# A nanobody against a LysR family regulator, residue by residue

The target is transcriptional regulator LysR family homolog 4 from Gammaproteobacteria, possibly just one domain of it, and the binder is a 113-residue nanobody.

Target sequence: MDKIRALIVFRRVVELGSFVAAADDLNLSKAAVSRNINELESYLGCPLINRTTRHLHITDNGQLYYQQVCNVLDALKNADQSVIESSHTLKGKLKISAPMSLGIVEINPIICAFMQEHPELTIDW

Starting nanobody: DVQLVESGGGLVQPGGSLRLSCAASESISNILSIAWYRQGPGEQRELVAVISNRGNTHYADSVKGRFTISRDNAKNMVYLLMSNLRPEDTAVYYCNRNDEEPWGQGTQVTVSS

This is the structural model for those sequences.
Amino acid sequence: MDKIRALIVFRRVVELGSFVAAADDLNLSKAAVSRNINELESYLGCPLINRTTRHLHITDNGQLYYQQVCNVLDALKNADQSVIESSHTLKGKLKISAPMSLGIVEINPIICAFMQEHPELTIDW
Amino acid sequence: DVQLVESGGGLVQPGGSLRLSCAASESISNILSIAWYRQGPGEQRELVAVISNRGNTHYADSVKGRFTISRDNAKNMVYLLMSNLRPEDTAVYYCNRNDEEPWGQGTQVTVSS
Repeated sequence: MDKIRALIVFRRVVELGSFVAAADDLNLSKAAVSRNINELESYLGCPLINRTTRHLHITDNGQLYYQQVCNVLDALKNADQSVIESSHTLKGKLKISAPMSLGIVEINPIICAFMQEHPELTIDW
Repeated sequence: DVQLVESGGGLVQPGGSLRLSCAASESISNILSIAWYRQGPGEQRELVAVISNRGNTHYADSVKGRFTISRDNAKNMVYLLMSNLRPEDTAVYYCNRNDEEPWGQGTQVTVSS
């Protein structure tokens, strides 16, 4: 089992609520999507998505697993980004939260200097 | 069971617009996703667009940027706004919740000059 692919497939099925739509989005067959979900459930020893009824249903374990899968896949993306960003320029959005009085007096000069060195970045307050 | 009924099809010139409607017999707020499919003459039914109850959308490559799916849970309606229509968009359009039987009668869209 390609576990990373199975996690990606599972996340997308949960997000779209549809095996057909996830298959189309990922350029996989519906059978391949279903097989990845089945292999993941077999590995875990519990159902994540019930298909035995007329309508698709995400189980309680499926909802819990989805939350963890999102964290794992985000962590992999962040690991990749740390290497990519170290090779050239910083990219992305910095999110800064500070008390307004502190932010005006002490943080603004630091942010201005940093942004002059990294013009590709945006700051989201 | 929820019944889904399609409407809003018609004859339109290339470049025109139509809005299709999918009326549900019951609340759609707990339905994971509703999708539009289409079937052209002699073709297999294909996915067009999906909207989940989380608000996530997906579009087939052939309609991206031209079609918009939306849902109105208060009215139990799903819509497909089709813009810049082309002759290849000619098909019977269906809405369905899981690519499952039974399918509705659909609504015919014909794009012709």

Numbering runs sequentially along each chain, with no antibody scheme. All structures and mutation effects here come from computational prediction, not measurement.

In the starting design, CDR2 lies along the target's helical stretch from Glu15 to Asp25. In CDR1, Leu32 rests on the target's Leu56 and Ile58, while Ser33 meets its Gly17. CDR3 reaches the target's Val20 and His55, and framework residue Asp1 forms a salt bridge with the target's Arg54. Each mutant is built on and compared with the best design so far, called the template.

## CDR3 and CDR1 beside the target's loops

The binder's Arg97 lies against the target's His55 and hydrogen-bonds to it. What R97K produces is tighter predicted binding, and it becomes the template. Lys97 holds no steady contact, but the binder's Tyr37, Asp99 and Glu100 gain contacts with the target's Val20, Phe19 backbone and Arg54, respectively. The slimmer side chain may let its neighbors settle closer.

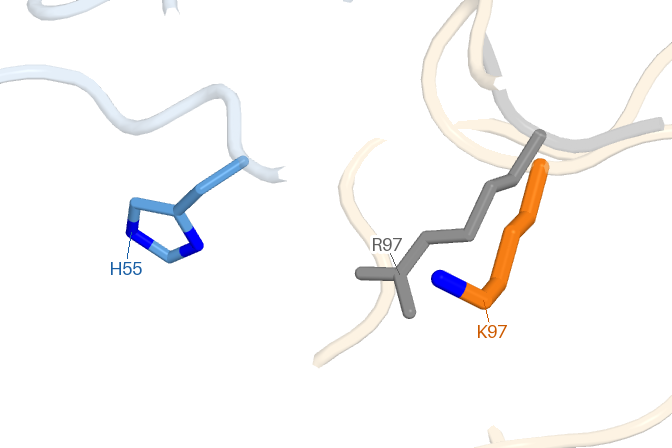
R97K near the target's His55, with the old side chain gray, the new one orange and target residues blue. These views use one predicted model apiece and draw its polar contacts as dashes; the text counts only contacts that most of the models share.

L32P replaces a CDR1 leucine that now touches the target's Leu56, His57 and Ile58. It likely makes the nanobody a far looser binder than the template. Pro32 reaches only Gly17 and Leu56. The binder's Asn98 gains a hydrogen bond, but Tyr37, Asp99 and Glu100 each lose a contact. Proline probably covers this greasy patch poorly and may distort the loop.

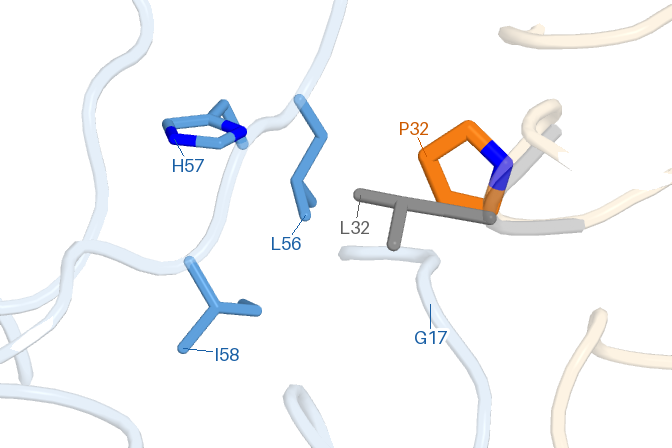
L32P with the target's Gly17, Leu56, His57 and Ile58.

The binder's Glu100 leans on the target's Arg54 and hydrogen-bonds to the His55 backbone. For binding, E100D is predicted to be inconsequential, and it is left behind. The shorter Asp100 only grazes Thr53 and Arg54, suggesting that glutamate's contacts add little here.

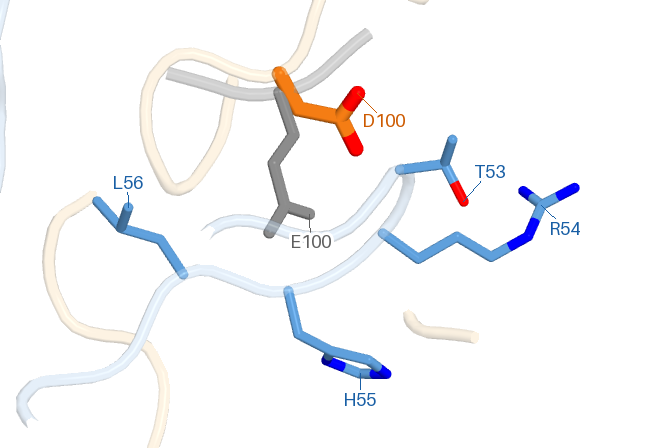
E100D with target residues Thr53 through Leu56.

S33I changes the serine that nestles against the target's Gly17 and hydrogen-bonds to its backbone. The result is much weaker predicted binding, with no reliable placement of the nanobody. Isoleucine cannot make that hydrogen bond and is probably too bulky so close to the target's main chain.

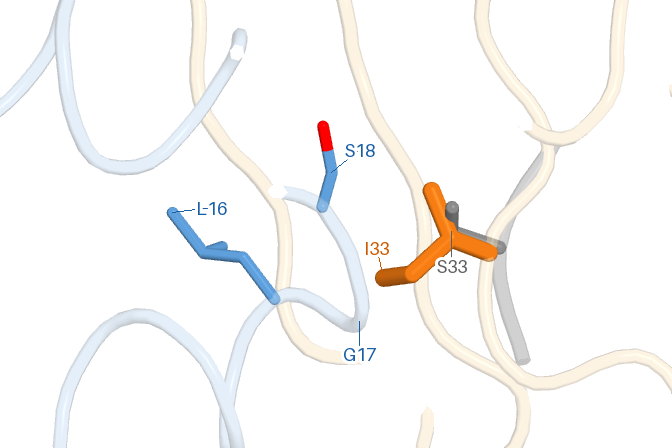
S33I laid onto the template's pose, with the target's Leu16, Gly17 and Ser18.

The binder's Pro102 has no lasting contact with the target. P102W likely makes a tighter binder, and it is carried forward. Trp102 just brushes the target's Thr53 and Arg54, while Glu100 loses its bond to the His55 backbone. These contacts hardly explain the gain, though removing proline may let CDR3 relax.

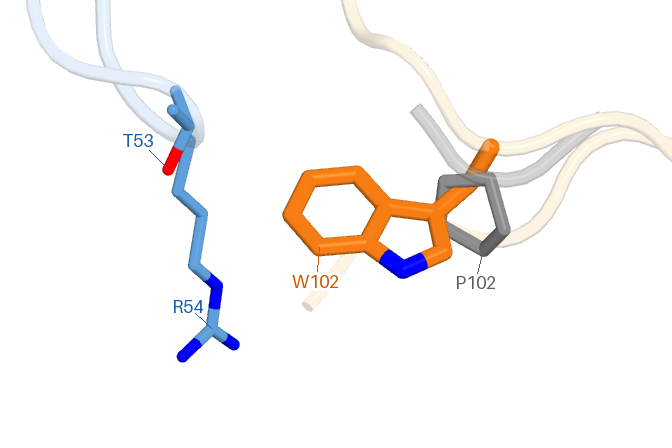
P102W with the target's Thr53 and Arg54.

## The rim of CDR2 and the middle of CDR3

In CDR2, Thr57 skims the target's Arg12 and Leu16. T57I is predicted to make no real difference to binding, so the template stands. Ile57 is just as distant from both, probably too far away for its extra hydrophobicity to matter.

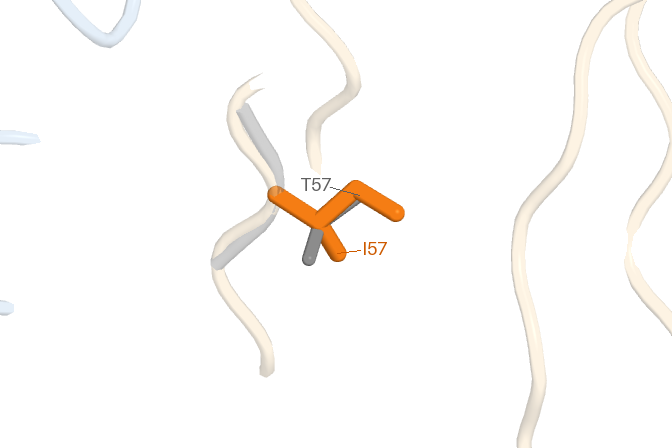
T57I on the binder, with no target residue close enough to draw.

T57I+N98D pairs that mutation with one at the binder's Asn98, which has only a glancing contact with the target's Leu56. Together they produce tighter predicted binding, and both enter the template. Ile57 stays peripheral, but Asp98 settles against the target's His55 and Leu56. The binder's Asp99 also reaches Leu56, and Lys97 hydrogen-bonds to the backbone of the target's Arg54, despite their like charges.

Since T57I alone is neutral, N98D is the probable contributor, although it is never tested by itself. Its negative charge may ease the crowding of positive charges nearby.

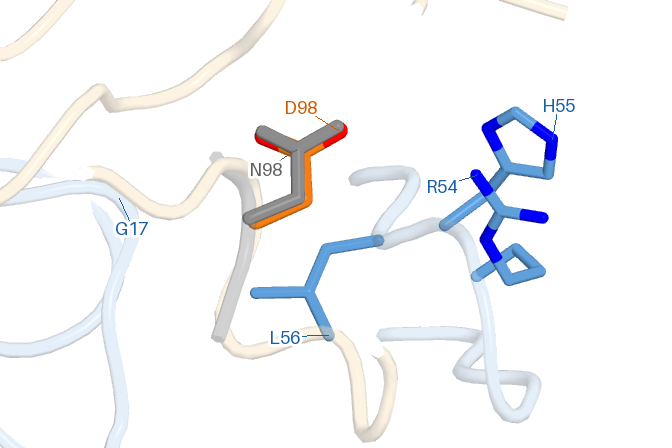
N98D with the target's Gly17, Arg54, His55 and Leu56.

The binder's Asn56 sits against the target's Glu15 and hydrogen-bonds to its backbone. N56D likely leaves binding neither tighter nor looser, and it is not kept. Asp56 stays against Glu15 without the bond, while the binder's Arg54 gains one to the target's Tyr66. The two changes may offset each other.

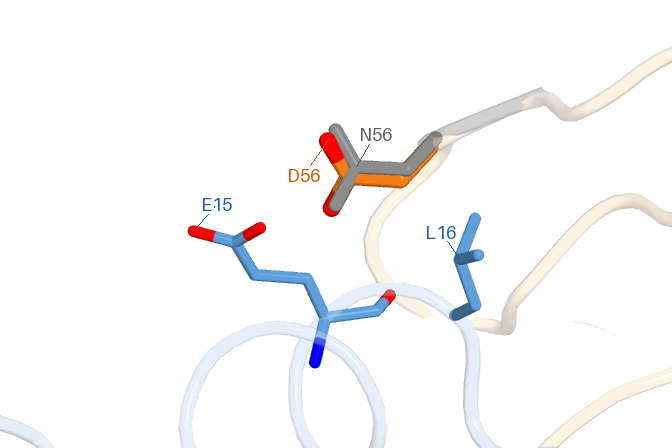
N56D with the target's Glu15 and Leu16.

## CDR3 along the target's backbone

The binder's Glu101 lies against the target's Thr53, and their backbones share a hydrogen bond. E101L is expected to have little effect on binding, so the template is unchanged. Leu101 keeps both contacts, as one might expect when the bond belongs to the main chain.

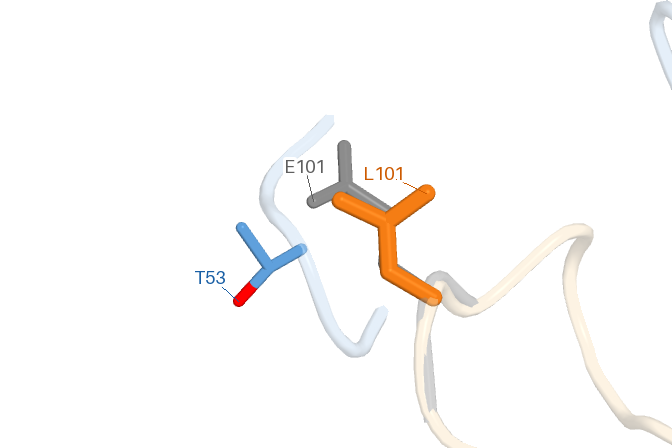
E101L with the target's Thr53.

By now the binder's Asp99 hydrogen-bonds to the target's Ser18 and the backbones of Phe19 and Val20, and presses against Ser18, Val20 and Leu56. What D99L produces is far weaker predicted binding, with no dependable pose. Phe19 and Val20 begin a helix, where exposed backbone NH groups welcome a carboxylate. Aspartate probably caps that helix, which leucine cannot do.

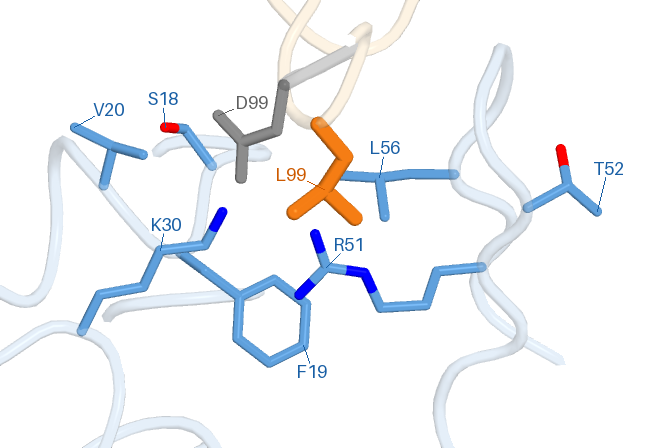
D99L laid onto the template's pose, with target residues including Ser18, Phe19, Val20 and Leu56.

D99Y puts tyrosine in place of the same hydrogen-bonding aspartate. It likely makes a much looser binder, and no convincing complex emerges. Tyrosine can form hydrogen bonds, but its uncharged hydroxyl sits beyond a large ring, presumably unable to take the carboxylate's place.

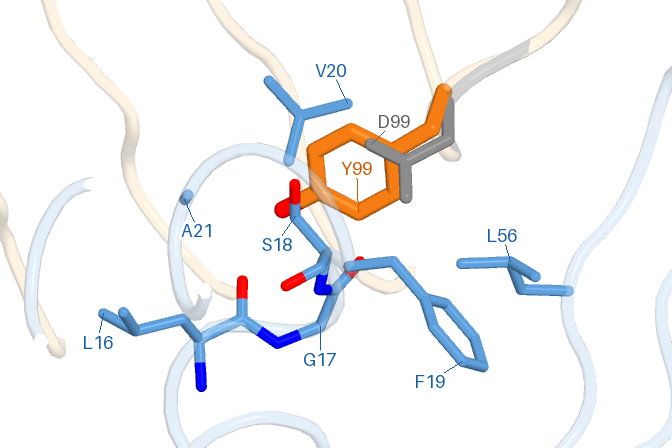
D99Y laid onto the template's pose, with target residues Leu16 through Ala21 and Leu56.

## Around the target's Gly17 and Ala21

S33Y returns to the CDR1 serine bonded to the target's Gly17 backbone. It is predicted to be very harmful to binding, and the nanobody's position becomes uncertain. Tyrosine has a hydroxyl and isoleucine does not, yet both fare badly, which points to a shortage of room.

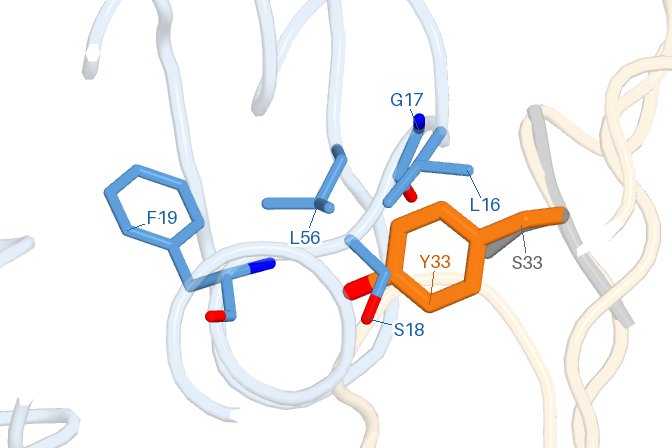
S33Y laid onto the template's pose, with target residues Leu16 through Phe19 and Leu56.

D98G removes the binder side chain resting on the target's His55 and Leu56. Predicted binding weakens, and the mutant is set aside. Gly98 only brushes the target's Ser18. The binder's Lys97 loses its backbone bond to the target, and Asp99 slips away from Val20 and Leu56. Asp98 seems to brace its neighbors as well as making its own contacts.

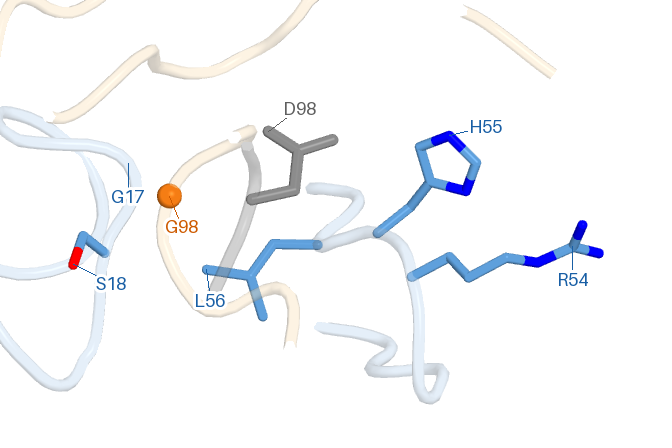
D98G with the target's Gly17, Ser18, Arg54, His55 and Leu56.

D98F instead offers His55 and Leu56 an aromatic ring. It likely makes a far looser binder, and no trustworthy pose results. Given the ranking of aspartate, asparagine and glycine, this spot appears to suit a compact side chain, preferably acidic, with little room for more.

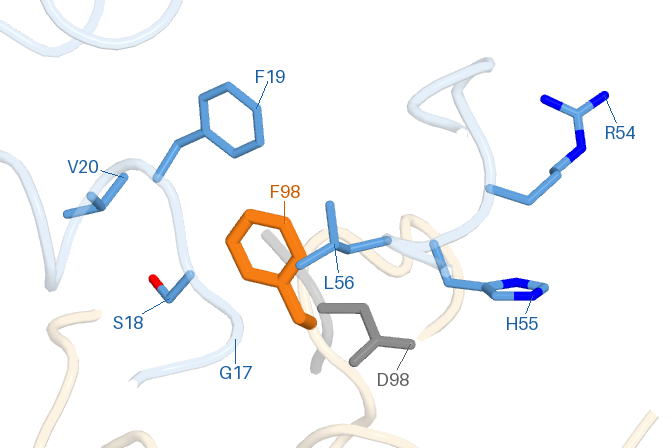
D98F with target residues Gly17 through Val20 and Arg54 through Leu56.

V50Y+D99Y replaces both the binder's Val50, which touches the target's Ala21, and the aspartate at the start of that helix. The pair is predicted to harm binding severely, leaving no clear docking position. D99Y does as much alone, so this says little about Tyr50.

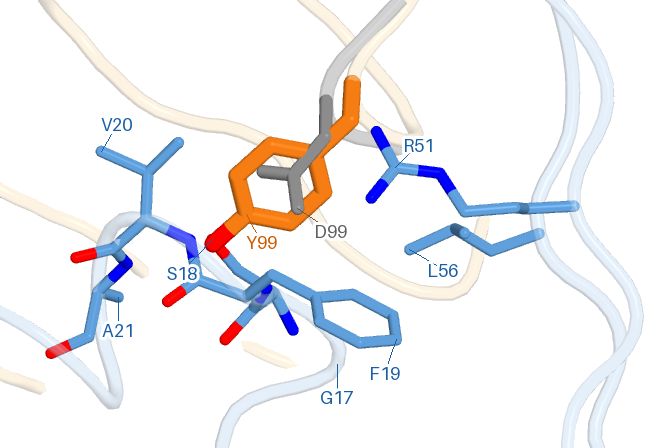
D99Y from the double mutant, laid onto the template's pose, with target residues including Gly17 through Ala21 and Leu56.

## CDR2 near the target's Gln63 and Tyr66

The binder's own Arg54 lies across the target's Glu15 and Tyr66 and hydrogen-bonds to Gln63. R54L produces essentially unaltered predicted binding and is not adopted. Leu54 makes only faint contact with Val14 and Glu15. Arginine's contacts may be worth little because they compete with water.

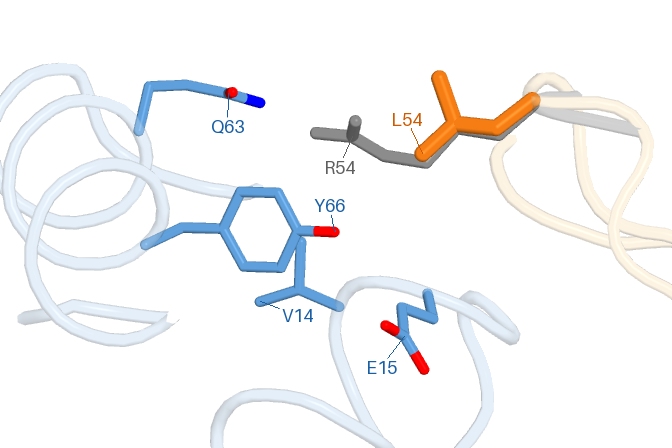
R54L with the target's Val14, Glu15, Gln63 and Tyr66.

## The whole interface

The best design carries T57I+R97K+N98D+P102W. Its modelled interface is confident, and it is predicted to bind far better than the starting nanobody.

Final nanobody: DVQLVESGGGLVQPGGSLRLSCAASESISNILSIAWYRQGPGEQRELVAVISNRGNIHYADSVKGRFTISRDNAKNMVYLLMSNLRPEDTAVYYCNKDDEEWWGQGTQVTVSS

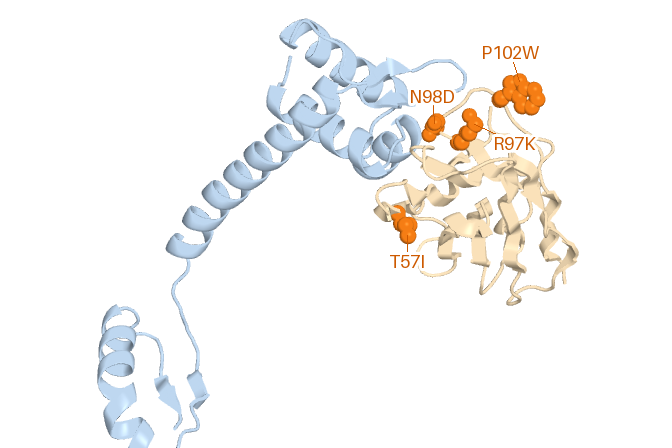
The final complex, with the target pale blue, the binder pale orange and the mutated side chains as orange spheres.

The predictions favor a close fit around the target's Gly17 to Val20 and Leu56. On the binder, that means a small hydrogen-bonding residue like serine at 33, aspartate at 99 for the helix start, and a compact acid at 98. Leucine at 32 suits the hydrophobic Leu56 and Ile58. Lysine is favored over arginine at 97, and tryptophan over proline at 102, where it ends up against the target's Arg54.

The binder's Tyr37, Leu47, Val50, Ser52 and His58 cover the target's Glu15 to Asp25 stretch, but none is varied alone, so their preferences remain open. Binder positions 54, 56, 57, 100 and 101 each tolerate the substitution tried. What the predictions warn against is bulk at 33, 98 or 99, glycine at 98 and proline at 32.